Student: The target is a CopY family transcriptional regulator from the Cyanobacteriota/Melainabacteria group, possibly just one domain of it.

Its sequence: MDFKQGDFENILMNAIWDMEELDYEEIDVSEVQSRINSEEQSWAYTTVKTVLDRLVKKESLERVKFNKKFFYKSIISRKEAGINAIEKLARQYFKGEMRELIKAADKVCAGVLIYR

The starting binder, a 77-residue minibinder: VSDAAAGPGSREEQERLRARRRELFRRARHALREKLGYSPQETFDVLSELNSEVTANGLTDASLDALEARVEALEAQ

Here is the predicted structure of the unmutated complex.
Amino acid sequence: MDFKQGDFENILMNAIWDMEELDYEEIDVSEVQSRINSEEQSWAYTTVKTVLDRLVKKESLERVKFNKKFFYKSIISRKEAGINAIEKLARQYFKGEMRELIKAADKVCAGVLIYR
Amino acid sequence: VSDAAAGPGSREEQERLRARRRELFRRARHALREKLGYSPQETFDVLSELNSEVTANGLTDASLDALEARVEALEAQ
């Protein structure tokens, strides 16, 4: 089971979006770490911080300093990130032809319905 | 928060209700963290449960009145 860099970045972004949807205003590394850690999987504080700061460099997040602490806010919305991911899939596996991606998505949907 | 095509008056009402919700969540978060000493994870779980209750009943003054009662109970502990 391959766990890619992009998959962890998506986990962090979803954690931040989830907290923002609950009107969190001060999201630091510990808040994010708490959201993604479980009995089954645990990431170190420094690992979470390193990847959050990388997301800042990618302009997916912004980082602000208040009272000697860093807090994170999303720049890219969940919807915008989803659209970007769809476009990337089209380039990566469908030669940039969105209609071919849509055909594949329809087959996936039809396969789920057929198993009933 | 279901009305994506509403006119200005409906937008003003949604903005008011959302501002009220935001303040109630701020109060709840501070009570859980500062008064009750909940961890970040425990705080998130309680806020998520409160949000589910508001969502189930829709964003209205009535559902926010119920939320406010829950928040006041937290603040009184």

What is the site like?

Tutor: It spans two helical stretches and nearby loops. The target's Asp23, Glu25 and Glu31 offer negative charge, while Met19, Leu22 and Tyr24 offer a hydrophobic surface beside Ser34 and Arg35. The binder's first helix meets the acids with arginines, and its second covers the hydrophobic patch. Every structure and effect on binding here is a computed estimate, with nothing measured.

Student: Each variant builds on the best design so far, the parent. Is the one with tyrosine in place of Arg18 and valine in place of Arg22 an improvement?

Tutor: No, it is a predicted step backward. The binder's Arg18 has no stable contact, whereas Tyr18 hydrogen-bonds to the target's Asp23. Val22 rests against Asp23, as the arginine does. Losing two positive charges near an acidic loop may outweigh the new bond.

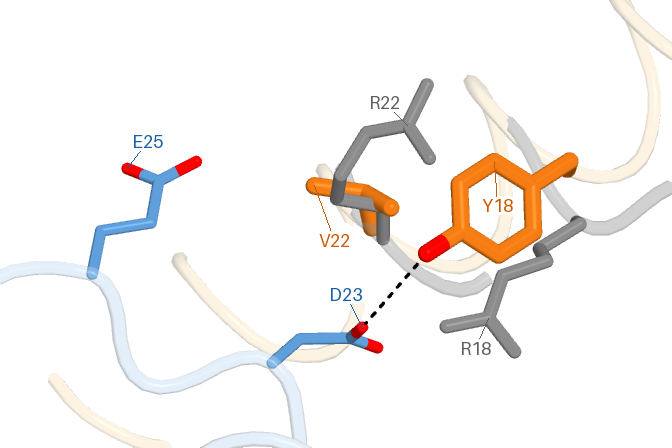
Tyrosine in place of Arg18 and valine in place of Arg22 near the target's Asp23 and Glu25, with old side chains gray, new ones orange and target residues blue. Here and below, any dashes link polar atoms that lie close in one sampled model; only those that persist from model to model count as bonds in the text.

Student: Is binding preserved with histidine in place of Arg18, glutamine in place of Arg21 and leucine in place of Arg29?

Tutor: No, predicted binding falls sharply, and no reliable pose emerges. In the parent, Arg21 forms a salt bridge with the target's Asp23, while Arg29 hydrogen-bonds to that residue's backbone and lies against Tyr24. Removing both probably loosens the hold on this loop.

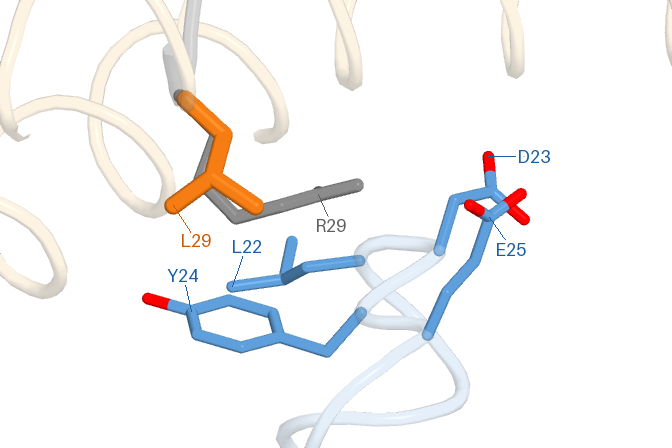
Leucine in place of Arg29, overlaid on the parent's pose, near the target's Asp23 and Tyr24.

Student: Tell me plainly whether leucine in place of Glu15 helps or harms.

Tutor: It helps predicted binding, so this becomes the parent. Neither side chain touches the target consistently, so contacts don't explain it. Leucine may stabilize the helix, or shedding a negative charge may suit an acidic partner.

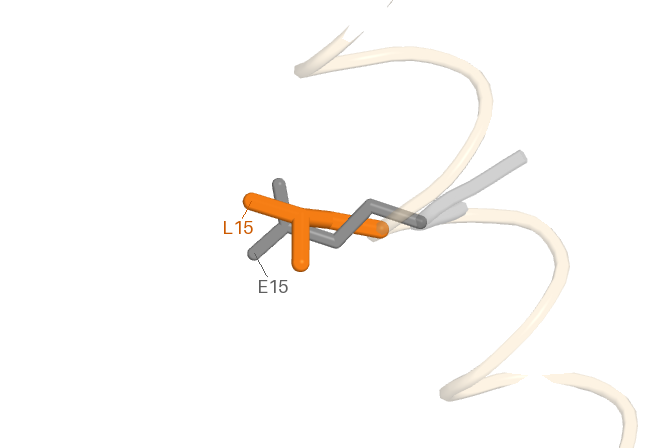
Leucine in place of Glu15, with no target residue close enough to draw.

Student: True or false: tyrosine in place of Arg21 with glutamate in place of Phe44 would favor binding.

Tutor: False; the pair is expected to disfavor it strongly, and the binder's position becomes uncertain. The parent's Phe44 nestles among the target's Asp18, Met19, Leu22, Tyr24 and Arg35, a largely greasy spot where a carboxylate is probably costly. Tyrosine also cannot reproduce Arg21's salt bridge to Asp23.

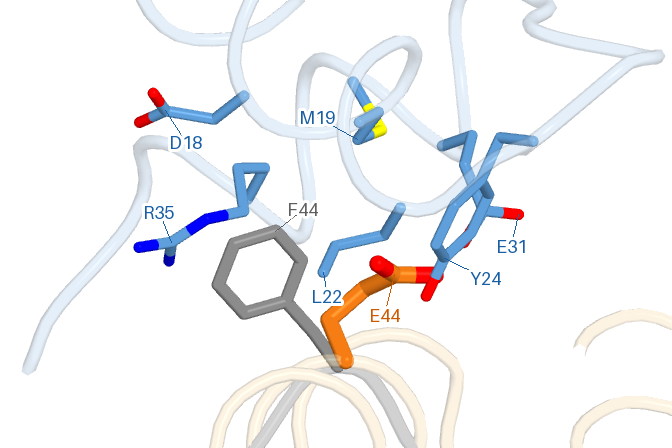
Glutamate in place of Phe44, overlaid on the parent's pose, among the target's Met19, Leu22, Tyr24 and Arg35.

Student: Before I order histidine in place of Arg22, lysine in place of Arg33 and histidine in place of Asn51, do they hurt binding?

Tutor: Yes, predicted binding suffers badly, for reasons the contacts leave unclear. His22 adds hydrogen bonds to the target's Asp23 and Glu25, Lys33 keeps the salt bridge to Glu31, and His51 touches Leu22 as asparagine does. Extra hydrogen bonds don't guarantee a better design.

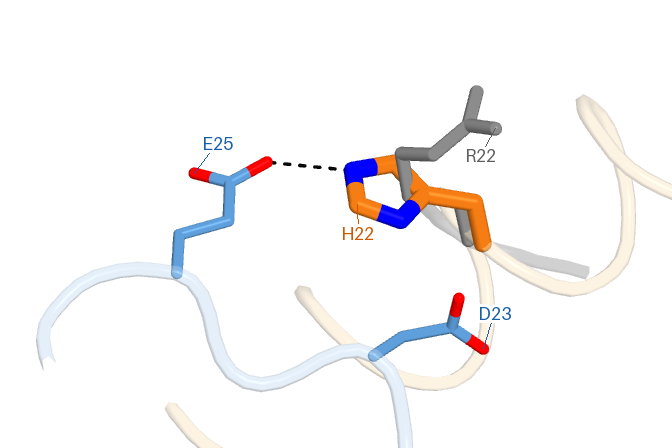
Histidine in place of Arg22 beside the target's Asp23 and Glu25.

Student: Is binding worse or better with aspartate in place of Gln41, alanine in place of Thr43 and valine in place of Phe44?

Tutor: Far worse in the prediction, with no dependable pose. In the parent, Gln41 hydrogen-bonds to the target's Arg35, and Thr43 only grazes Tyr24. Valine is hydrophobic but probably too small to fill Phe44's space, though the other swaps may contribute.

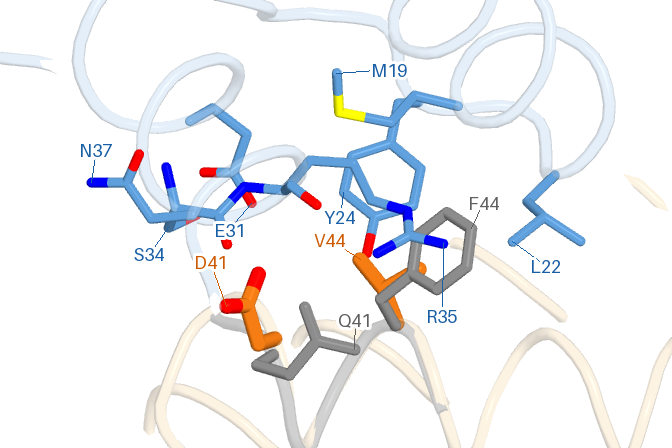
Valine in place of Phe44 and aspartate in place of Gln41, overlaid on the parent's pose, near the target's Tyr24, Ser34 and Arg35.

Student: Does glutamine in place of Arg18 with tyrosine in place of Arg29 improve on the parent?

Tutor: No, it is a large predicted setback. Position 18 has no lasting contact either way. Tyr29 still lies against the target's Tyr24 but lacks arginine's hydrogen bond to the Asp23 backbone. The binder's Arg26 gains contact with Glu25, yet packing seems a poor substitute for the lost bond and charge.

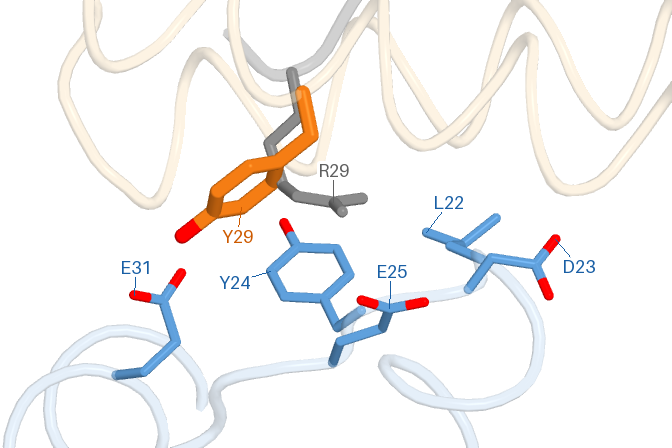
Tyrosine in place of Arg29 near the target's Asp23, Tyr24 and Glu25.

Student: Is binding preserved with arginine in place of Gln14, asparagine in place of Gln41 and leucine in place of Val54?

Tutor: Preserved and improved, as modelled, and all three swaps carry forward. Asn41 keeps the hydrogen bond to the target's Arg35 and adds one to the Ser34 backbone, so the shorter amide may fit better. Positions 14 and 54 have no regular contact before or after, but indirect help from them remains possible.

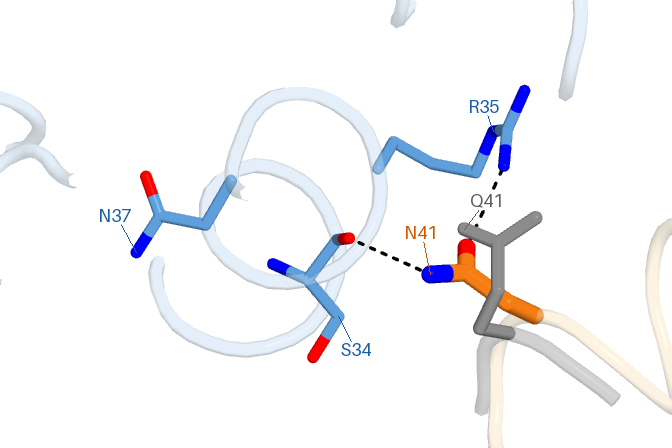
Asparagine in place of Gln41 beside the target's Ser34, Arg35 and Asn37.

Student: Do tyrosine in place of Arg22, tyrosine in place of Phe44 and asparagine in place of Ser48 help or harm?

Tutor: They harm predicted binding greatly. In this parent, Arg22 has a salt bridge to the target's Glu25; Tyr22 offers a neutral hydrogen bond instead and leans on Asp23. Tyr44 keeps phenylalanine's neighbors, and position 48 still just brushes Leu22. The lost charge or a poorly accommodated hydroxyl at 44 could be responsible.

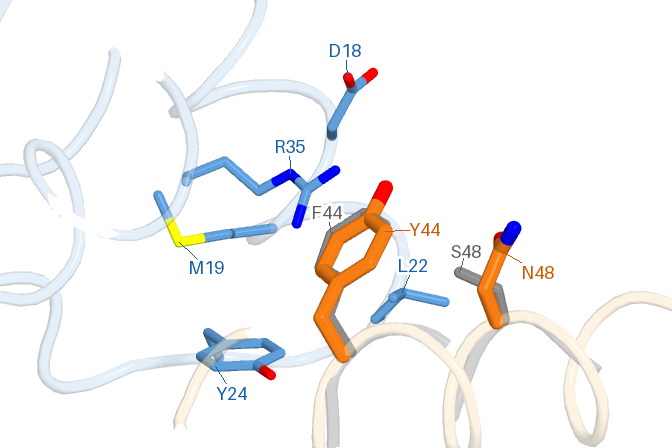
Tyrosine in place of Phe44 and asparagine in place of Ser48 near the target's Met19, Leu22 and Tyr24.

Student: True or false: alanine in place of Thr43 with glutamate in place of Leu47 would favor binding.

Tutor: False; computed binding drops steeply, and the binder sits differently. The parent's Leu47 covers the target's Leu22 and Tyr24. Glu47 still meets Leu22 and forms a salt bridge with Arg35, but it leaves Tyr24, as does Ala43. The new charge pair apparently cannot repay the lost hydrophobic fit.

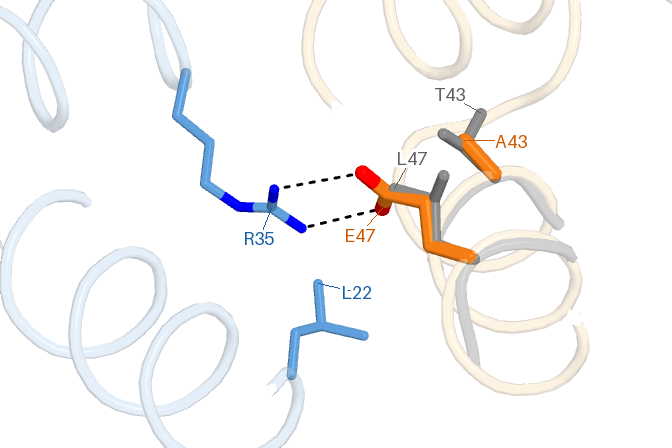
Glutamate in place of Leu47 and alanine in place of Thr43, with the parent overlaid on the new pose, near the target's Leu22 and Arg35.

Student: Before ordering isoleucine in place of Arg29, alanine in place of Arg33 and glutamine in place of Asn41, should I expect them to hurt?

Tutor: Yes, expect binding to suffer severely; no trustworthy pose remains. The swaps disturb Arg29's contact with the target's Tyr24, Arg33's salt bridge to Glu31, and Asn41's bonds to Ser34 and Arg35. Earlier parents tolerate Gln41, so the missing arginines are likelier causes.

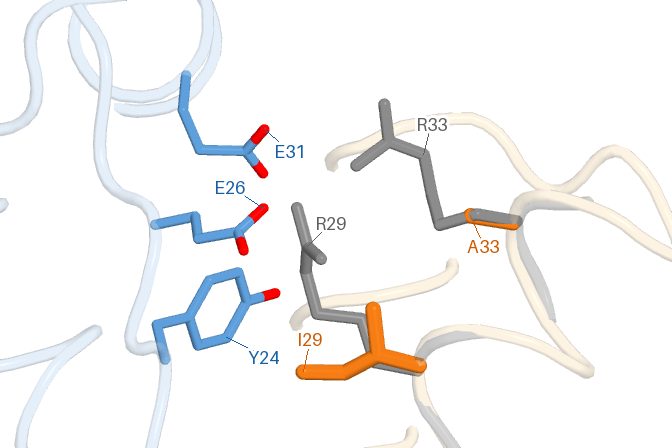
Isoleucine in place of Arg29 and alanine in place of Arg33, overlaid on the parent's pose, near the target's Tyr24, Glu26 and Glu31.

Student: Is binding worse or better with just threonine in place of Arg29?

Tutor: Much worse, by prediction, and this swap alone leaves the pose unresolved. Arginine can lay its long chain along the target's Tyr24 while carrying positive charge toward nearby acids. Short, neutral threonine presumably does neither. Needing both reach and charge would also fit the variants with leucine, tyrosine and isoleucine here.

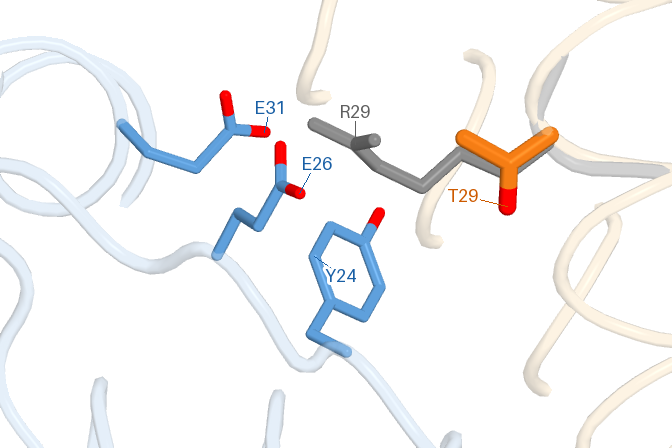
Threonine in place of Arg29, overlaid on the parent's pose, near the target's Tyr24, Glu26 and Glu31.

Student: Is lysine in place of Arg21 with phenylalanine in place of Leu50 an improvement?

Tutor: Yes, a predicted improvement, giving a new parent. Like arginine, Lys21 hydrogen-bonds to the backbone of the target's Glu21 and forms a salt bridge with Asp23. Neither residue at 50 makes a persistent target contact. The contacts thus don't reveal which swap helps, or why.

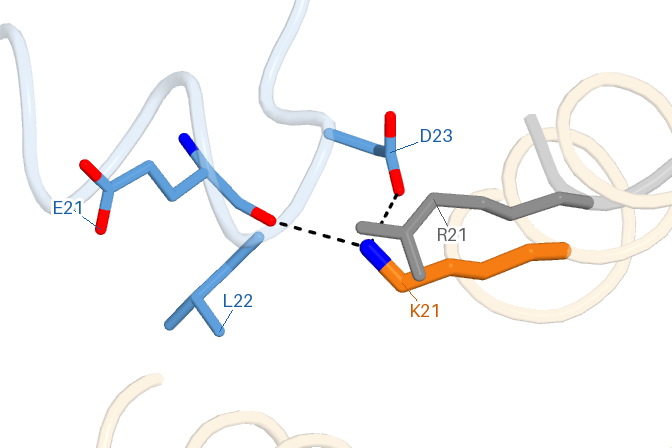
Lysine in place of Arg21 beside the target's Glu21, Leu22 and Asp23.

Student: Does binding survive phenylalanine in place of Arg33, glutamate in place of Asn41 and methionine in place of Phe44?

Tutor: No, modelled binding is greatly reduced, with no credible placement. Phenylalanine cannot form Arg33's salt bridge to the target's Glu31, glutamate cannot donate Asn41's hydrogen bond to the Ser34 backbone, and flexible methionine may fill the hydrophobic patch less well than a ring. Any of these could matter.

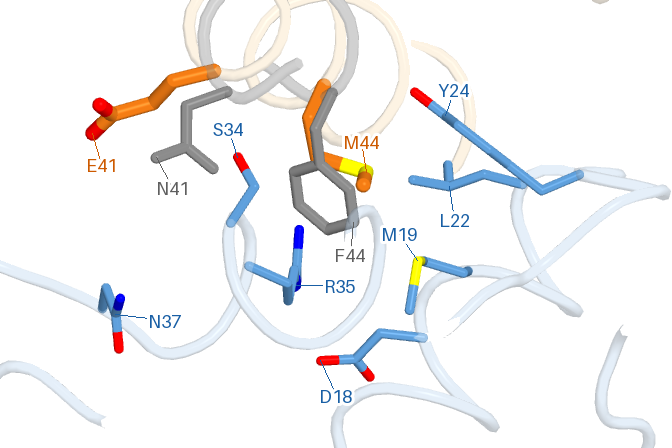
Methionine in place of Phe44 and glutamate in place of Asn41 near the target's Leu22, Tyr24, Ser34 and Arg35.

Student: Plainly, do arginine in place of Lys21 and valine in place of Phe25 help or harm?

Tutor: They do substantial predicted harm. Arg21 keeps lysine's bonds, but Val25 touches the target's Asp23, whereas Phe25 rests on Leu22. The binder's Leu47 also loses Leu22. Its Arg29 trades the Asp23 backbone for the Glu26 backbone and Glu31, and its Arg22 pairs with Glu25. Since earlier parents carry Arg21, the uncovering of Leu22 is the stronger suspect.

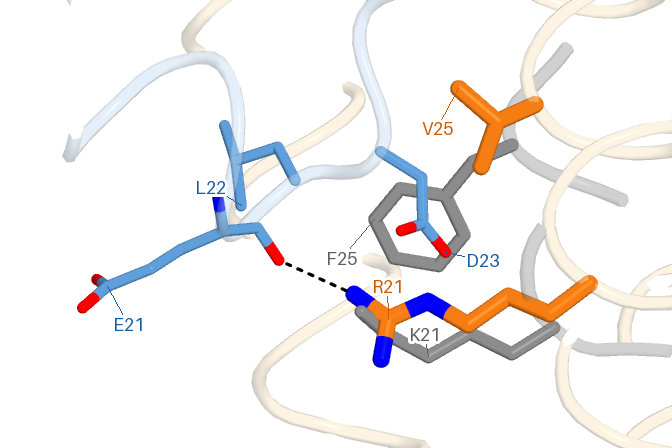
Arginine in place of Lys21 and valine in place of Phe25 near the target's Glu21, Leu22 and Asp23.

Student: True or false: isoleucine in place of Asn41 would favor binding.

Tutor: False; it is predicted to weaken binding greatly. Asparagine hydrogen-bonds to the target's Ser34 backbone and Arg35, while isoleucine merely skims Ser34. With nothing else changed, this suggests the spot needs a side chain that can hydrogen-bond.

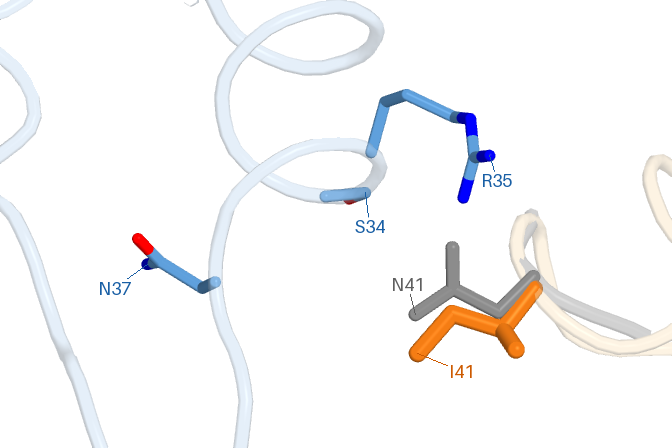
Isoleucine in place of Asn41 beside the target's Ser34, Arg35 and Asn37.

Student: Which design is best overall?

Tutor: The one carrying Arg14, Leu15, Lys21, Asn41, Phe50 and Leu54. It is predicted to bind far better than the start, with a confidently modelled interface.

Its sequence: VSDAAAGPGSREERLRLRARKRELFRRARHALREKLGYSPNETFDVLSEFNSELTANGLTDASLDALEARVEALEAQ

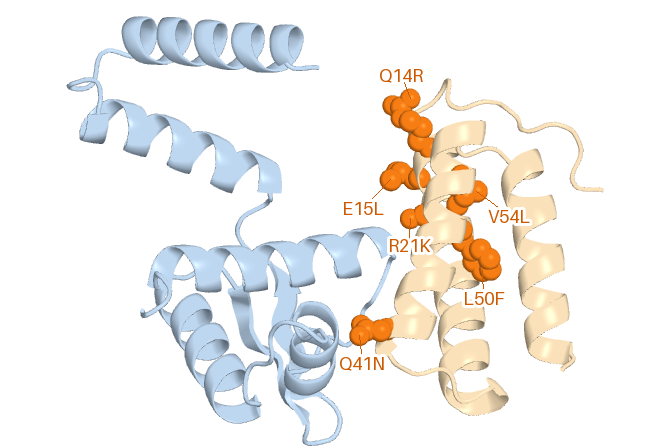
The final complex, with the target pale blue, the binder pale orange and side chains that differ from the start as orange spheres.

Student: So what does this target want from a binder?

Tutor: The predictions favor a hydrophobic center with polar anchors around it. The binder's Phe44, Leu47 and Phe25 cover the patch around the target's Leu22, with Asn51 alongside. Positive side chains face the acids: lysine or arginine at 21 for Asp23, Arg22 nearby, Arg29 along Tyr24 and Arg33 for Glu31. An amide at 41, asparagine in the best design, meets Ser34 and Arg35.

The clearest things to avoid are a short, neutral residue at 29 and a greasy one at 41, each shown by a lone swap. Combined swaps also argue against shrinking or charging the hydrophobic center, or trading away positive charge for extra hydrogen bonds.